The target is a tail assembly chaperone from Burkholderiaceae, possibly a single domain of it: MNSTVTIGGRTLPVPPASLKSIKRWLKAQQEYLDGSAEYLGELSEFIGATLTRERGGTPDLDRDWLDDVLDVTTIPVVLRAINTAGRIESGEGDQAQSTSTGTSSTPT

The starting binder was a nanobody (VHH) of 113 residues: QVQLQESGGGLVQPGGSLRLSCAASGTDDSINYMGWYRQAPGKERELVASIDLDGELKYAESVEGRFTISRDNVKNTLYLQMNSLKPEDTAMYYCRDFMLASWGQGTQVTVSS

Backbone model:
Amino acid sequence: MNSTVTIGGRTLPVPPASLKSIKRWLKAQQEYLDGSAEYLGELSEFIGATLTRERGGTPDLDRDWLDDVLDVTTIPVVLRAINTAGRIESGEGDQAQSTSTGTSSTPT
Amino acid sequence: QVQLQESGGGLVQPGGSLRLSCAASGTDDSINYMGWYRQAPGKERELVASIDLDGELKYAESVEGRFTISRDNVKNTLYLQMNSLKPEDTAMYYCRDFMLASWGQGTQVTVSS
Repeated sequence: MNSTVTIGGRTLPVPPASLKSIKRWLKAQQEYLDGSAEYLGELSEFIGATLTRERGGTPDLDRDWLDDVLDVTTIPVVLRAINTAGRIESGEGDQAQSTSTGTSSTPT
Repeated sequence: QVQLQESGGGLVQPGGSLRLSCAASGTDDSINYMGWYRQAPGKERELVASIDLDGELKYAESVEGRFTISRDNVKNTLYLQMNSLKPEDTAMYYCRDFMLASWGQGTQVTVSS
């Protein structure tokens, strides 16, 4: 039913990310070098804002604790849970473009 | 878990074509926002092509008109059709899932006469 994630010895509900948070996170990946301080700050904000949502999240979640338990092993798990909560489970209908994109390809 | 695996690279002559594939495997079908990057030796990784939130296609200026990004949601696969290849297209090509911030292992494309 609802997506969950287990990190730092706690199991937390995972709501879908807001469109605003998704747009911000995607834009940050274009603006900041992978692994930079700015990139990591935006990654932390995306995860934190999503997990602390009033609807389906944990509004009182300690953000300092969250940053403490997020690392190279837990971040991928959390991002996968967020993605699953927002896209696959809510929209089983296909919102992605089909393979009939508008570009014709010809071999040279 | 979701893993990205690129394939389809190789050695081609200038003017040739290749089609790269990036298969997403795992328990979730999550290929919502994806792109292709490349990295030539001694250079930074650069965005080549992507599909945005609205389904619009974006291309780097250097490949516009020659490369085409597409996806097949049934096969959970992202494609990059590369035509009119030039020596400067030589690089390791990676796919990226933007939501997961994850990379494939890469596939080498070498354009050489």

The site was mostly helical. One stretch of the target offered nonpolar I22, W25 and L26 among polar K23, Q29 and Q30, followed by loop residue D34 and then Y39. Another ran from L79 to R87. The nanobody engaged both, largely through CDR3. Numbering is sequential along each chain and follows no antibody scheme. All structures and effects on binding described here were computed, and none was measured in an experiment.

Each design was made from the baseline, the best sequence up to that point, and compared with it.

## Design 1: F98E/L100D

Two hydrophobic CDR3 residues became acids. F98 had lain against target L26 and Q29, its backbone hydrogen-bonded to target W25 and Q29, while L100 had rested on target L79, R80 and N83. The result was a large predicted loss, with no reliable binding pose. Burying carboxylates against nonpolar surface probably cost too much, even with target R80 nearby.

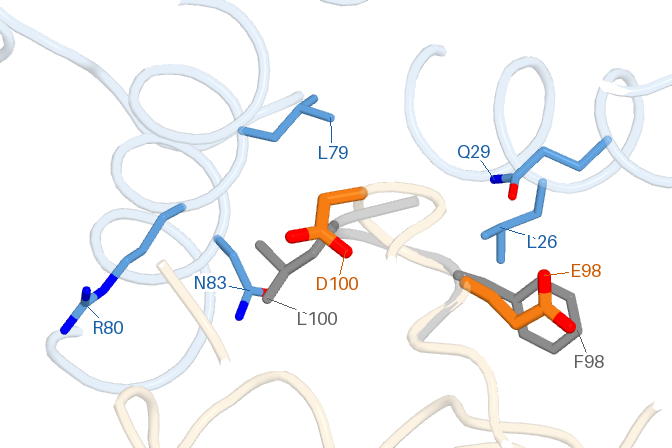
F98E/L100D is overlaid on the baseline pose, with old side chains in gray, new ones in orange, and target L26, Q29, L79, R80 and N83 in blue. Here and below, any dashes link polar atoms that lie close in one sampled model; the text follows the consensus of the predictions, so the two can differ.

## Design 2: I31L/F98L

I31 in CDR1 had no stable target contact, whereas F98 had covered target L26 and Q29. Leucine at both positions gave a predicted loss, and the binder could not be placed with confidence. Leucine is nonpolar too, but may have lacked the breadth of the ring.

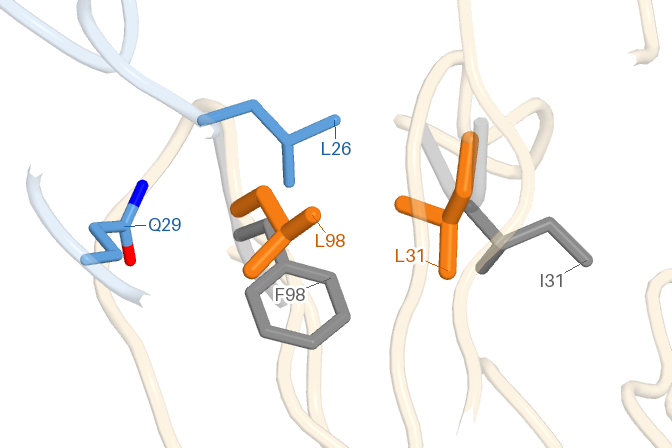
I31L/F98L is shown with target L26 and Q29.

## Design 3: D28E/F98T/L100M

D28 in CDR1 had hydrogen-bonded to target T84, and F98 and L100 had each packed against one stretch of the site. A large predicted loss followed, leaving the pose uncertain. Small, branched threonine was probably a poor substitute for a ring, though either other change could have contributed.

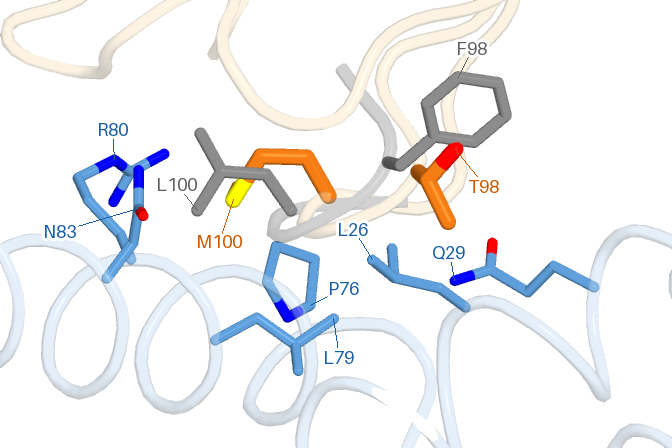
F98T and L100M appear with target L26, Q29, L79, R80 and N83.

## Design 4: N32T/G55L/L57E

N32 in CDR1 and G55 and L57 in CDR2 all lacked lasting contact with the target. Changing them produced a predicted loss and no dependable pose. The contacts did not explain this, although replacing a glycine can restrict the shapes a loop adopts.

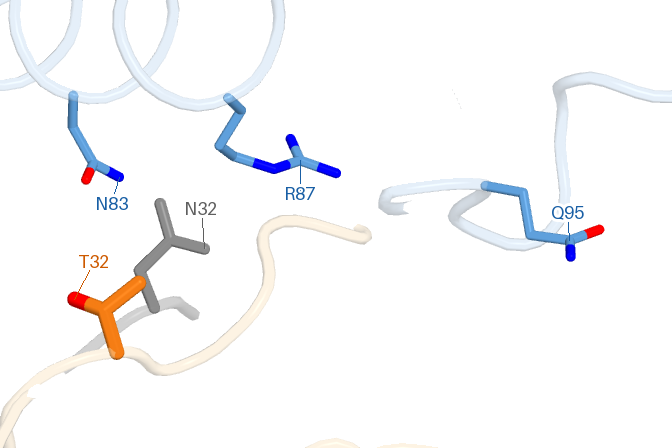
N32T is drawn with target N83, R87 and Q95.

## Design 5: F98L/A101I

The ring lying on target L26 and Q29 again became leucine, and A101, which had only grazed target W25, Q29, Y39 and L79, grew to isoleucine. This was a predicted loss, and new contacts could not be assigned. Sharing F98L with design 2 made the missing ring a suspect, but isoleucine may also have crowded its neighbors.

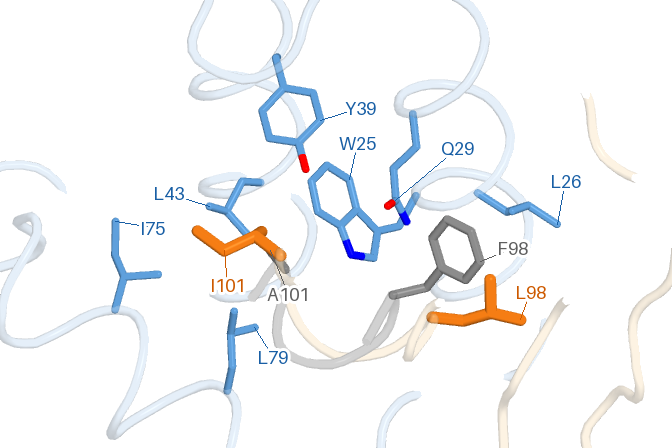
F98L/A101I is shown among target W25, L26, Q29, Y39 and L79.

## Design 6: L53F/D54E/L100E

In CDR2, L53 had leaned on target I22, K23 and L26, while D54 had no regular partner. L100 had met target L79, R80 and N83. The design showed a predicted loss and no clear pose. A charge at position 100 may have spoiled nonpolar packing, or phenylalanine may have been too bulky at 53.

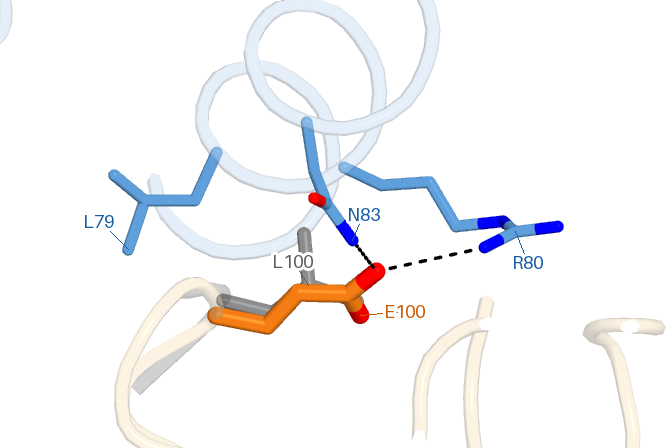
L100E appears beside target L79, R80 and N83.

## Design 7: D29E/Y33Q

Within CDR1, D29 had no consistent contact, and Y33 had packed against target L26. The predicted loss was large, and the binder's placement was unresolved. Since D29E was conservative, removing the ring from target L26 seemed the likelier cause.

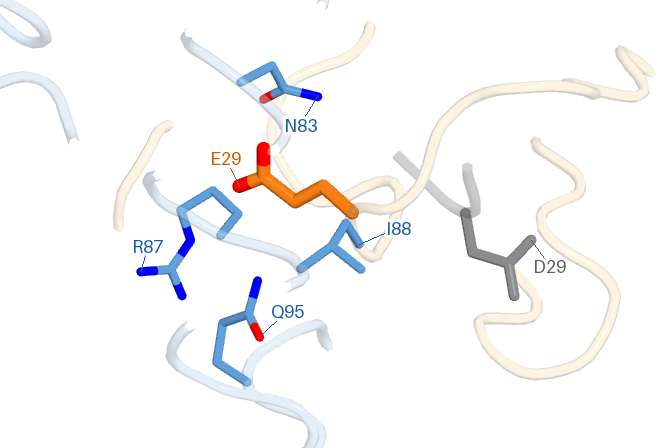
D29E is overlaid on the baseline pose with target N83, R87, I88 and Q95.

## Design 8: I31L/F98E

I31, without a stable partner, again became leucine, while glutamate replaced the ring on target L26 and Q29. The pair brought a large predicted loss and no trustworthy pose. Only position 98 differed from design 2, so glutamate fared worse there than leucine, probably because it put a charge against target L26.

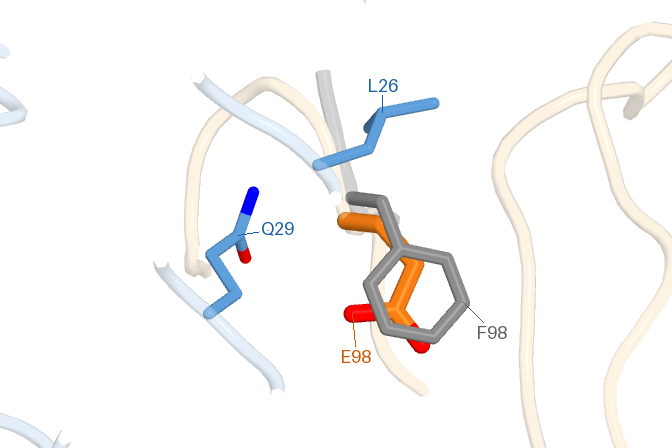
F98E is superimposed on the baseline pose beside target L26 and Q29.

## Design 9: D29W/R96L

R96 in CDR3 had formed a salt bridge with target D34 and hydrogen bonds to target Q29 and Y39, while binder D29 had no fixed partner. Making both hydrophobic led to a large predicted loss, with no convincing pose. Leucine's side chain can make none of those polar bonds, a plausible cause, though the tryptophan was not tested alone.

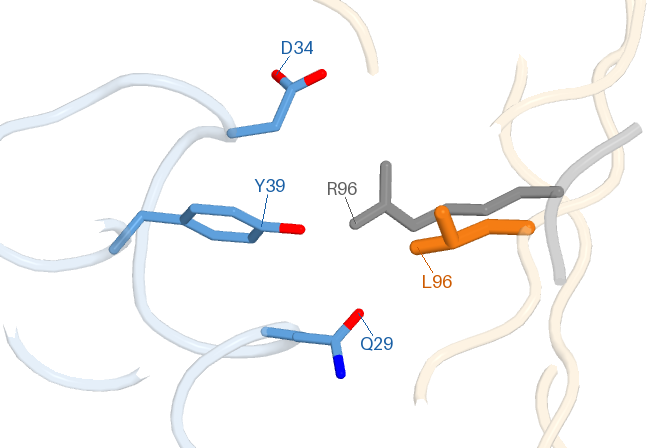
R96L is shown with target Q29, D34 and Y39.

## Design 10: Y33L/L53Y/F98N

All three original residues had touched target L26, with L53 also reaching target I22 and K23, and F98 target W25 and Q29. The outcome was a large predicted loss. No pose was reliable, but removing two rings and adding one elsewhere probably dismantled the packing around target L26.

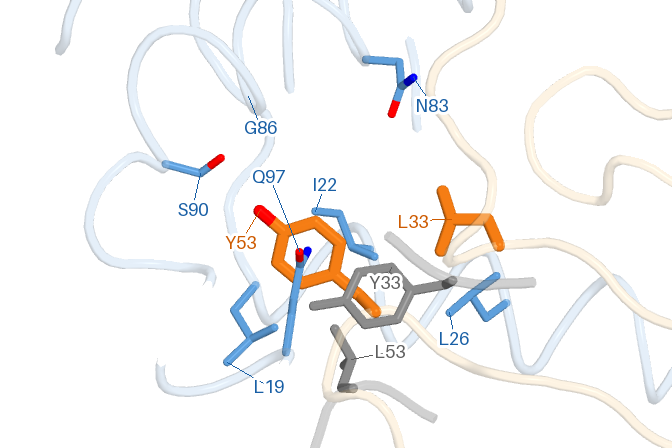
Y33L and L53Y appear with target L19, I22, L26 and N83.

## Design 11: D28S/N32D/A101N

D28 had bonded to target T84, N32 had no persistent contact, and A101 had brushed target W25, Q29, Y39 and L79. These changes gave a large predicted loss and an uncertain pose. Serine may have fallen short of target T84, and asparagine may have been too large or polar for alanine's place.

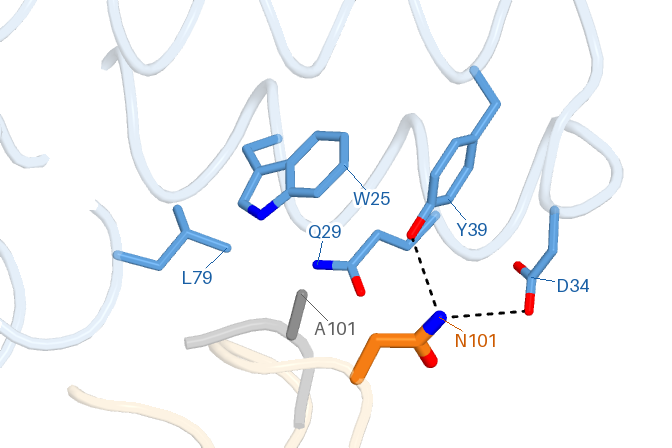
A101N is drawn among target W25, Q29, D34, Y39 and L79.

## Design 12: D29G/R96F

Glycine replaced the unengaged D29, and phenylalanine replaced the arginine bonded to target Q29, D34 and Y39. A large predicted loss resulted, without a settled pose. Together with design 9, this suggested that position 96 needed a side chain able to hydrogen-bond.

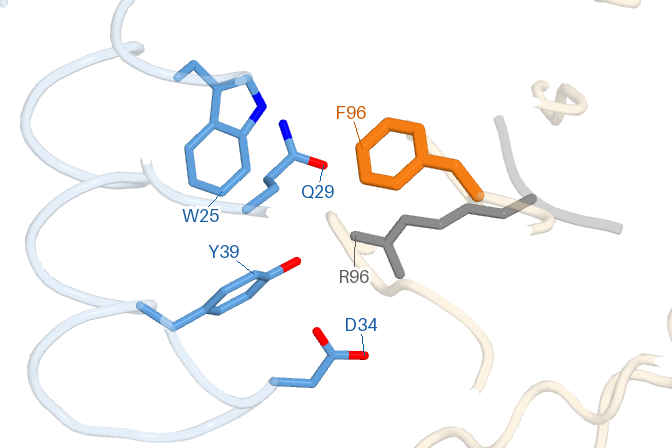
R96F is shown with target W25, Q29, D34 and Y39.

## Design 13: D29N/L53E

D29, which had no stable contact, lost its charge, while L53, against target I22, K23 and L26, became acidic. This gave a predicted gain, and both changes entered the baseline.

The binder shifted. Its N29 lightly touched target R87 and Q95, its E53 just reached target K23, and its Q1 now packed against target R80. An acid near target K23 may have been electrostatically favorable, although E53 formed no salt bridge. Neither change could be credited alone.

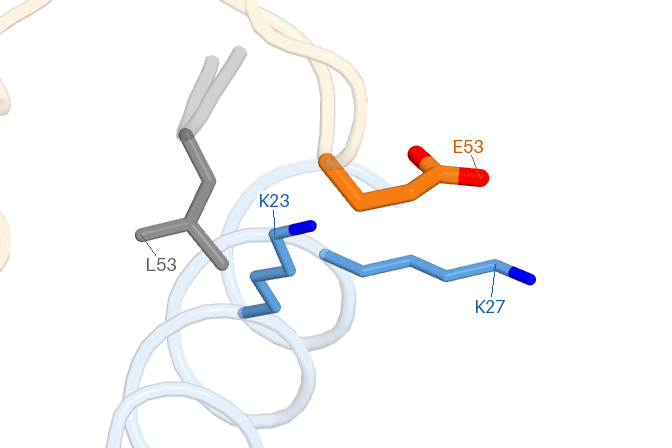
L53E is shown with target K23 and K27, the previous binder overlaid on the new pose.

## Design 14: S30E/D52W/F98I

In the new baseline, S30 had skimmed target R87, D52 had no regular partner, and F98 had kept its contacts with target W25, L26 and Q29. The changes caused a large predicted loss and left the pose undefined. Isoleucine, like threonine, branches close to the backbone and may have fitted position 98 badly, though the bulky tryptophan could also have interfered.

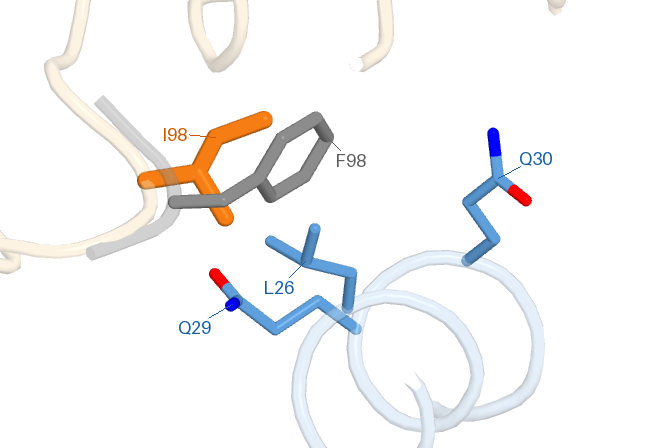
F98I appears with target L26, Q29 and Q30.

## Design 15: T27R/Y33W/L100F

Three side chains grew. T27 had made glancing contact with target R87, Y33 had rested on target I22 and L26, and L100 on target R80 and N83. There was a large predicted loss, with no dependable pose. The packing positions may have had little room for larger groups, and the new arginine may have repelled target R87.

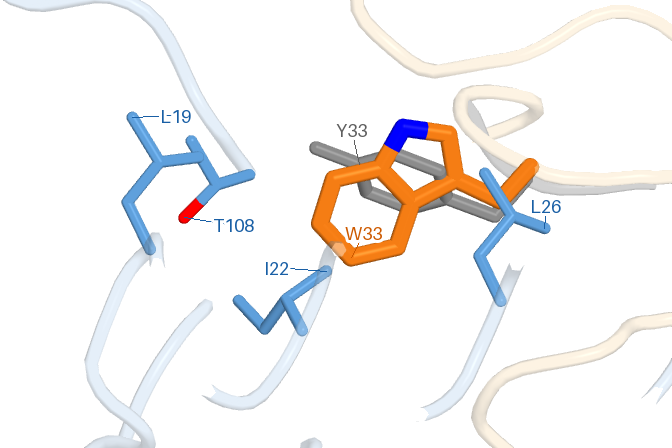
Y33W is overlaid on the baseline pose with target L19, I22 and L26.

## Design 16: N32E/R96H/F98Y

N32 had no lasting contact, R96 had bonded to target Q29, D34 and Y39, and F98 had engaged target W25, L26 and Q29. The combination yielded a predicted gain and became the baseline.

The pose moved again. Binder Y98 kept phenylalanine's packing and backbone bonds, and added packing and a hydrogen bond with target Q30. Binder H96 retained only the bond to target Q29, binder E32 found no steady partner, and binder Q1 left target R80. Tyrosine's reach to target Q30 plausibly helped, though the changes were not separated. The salt bridge from position 96 was dispensable in this combination.

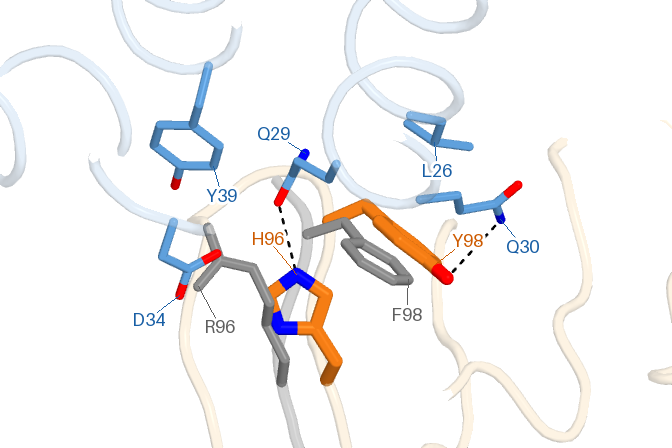
R96H and F98Y are shown with target L26, Q29, Q30, D34 and Y39.

## Design 17: N29T/Y33I/A101F

In this baseline, the backbone of N29 had hydrogen-bonded to target R87, Y33 had covered target I22 and L26, and A101 had lightly met target W25, Q29, Y39 and L79. The design suffered a large predicted loss, and no pose could be trusted. Losing the ring at 33 and forcing one into alanine's place were both plausible causes.

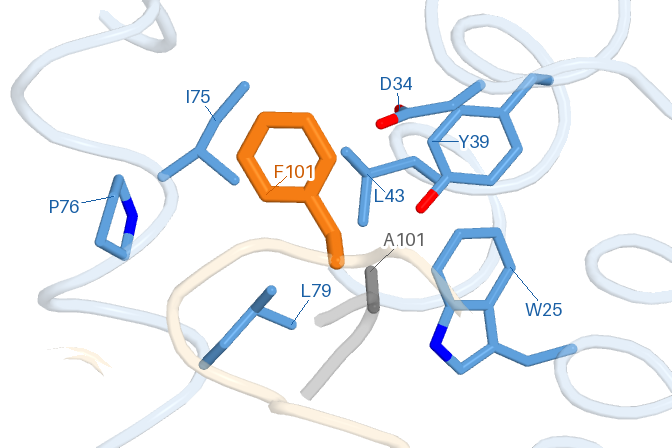
A101F is drawn among target W25, Y39, L43, I75 and L79.

## What the target favors

The best overall was design 16, which carried D29N/N32E/L53E/R96H/F98Y and showed a large predicted gain over the start: QVQLQESGGGLVQPGGSLRLSCAASGTDNSIEYMGWYRQAPGKERELVASIDEDGELKYAESVEGRFTISRDNVKNTLYLQMNSLKPEDTAMYYCHDYMLASWGQGTQVTVSS

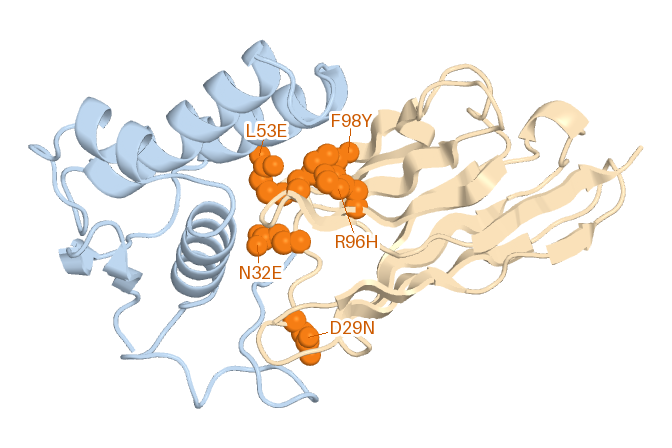
The whole final complex is shown with the target in pale blue, the binder in pale orange, and side chains that differ from the start as orange spheres.

Its interface was modelled with moderate confidence. Binder E53 packed against target L19 and K23, while binder D54 formed a salt bridge with that lysine. Binder L47, S50 and K58 joined Y98 around target Q30, and binder M99 spanned target I22 and N83. Hydrogen bonds tied binder D28, N29 and W103 to target T84, R87 and D34, respectively.

Because the changes came in groups, preferences at single positions remain inferences. The predictions favored a binder with aromatic rings at 33 and 98 against target L26, ideally both tyrosines, with the one at 98 also bonding to target Q30. They favored a hydrogen-bonding side chain at 96 facing target Q29, acids at 53 and 54 near target K23, and keeping aspartate at 28, leucine at 100 and a small alanine at 101. They disfavored designs with a nonaromatic residue at 98, especially an acid, a purely hydrophobic residue at 96, an acid at 100, or extra bulk at 33, 100 or 101.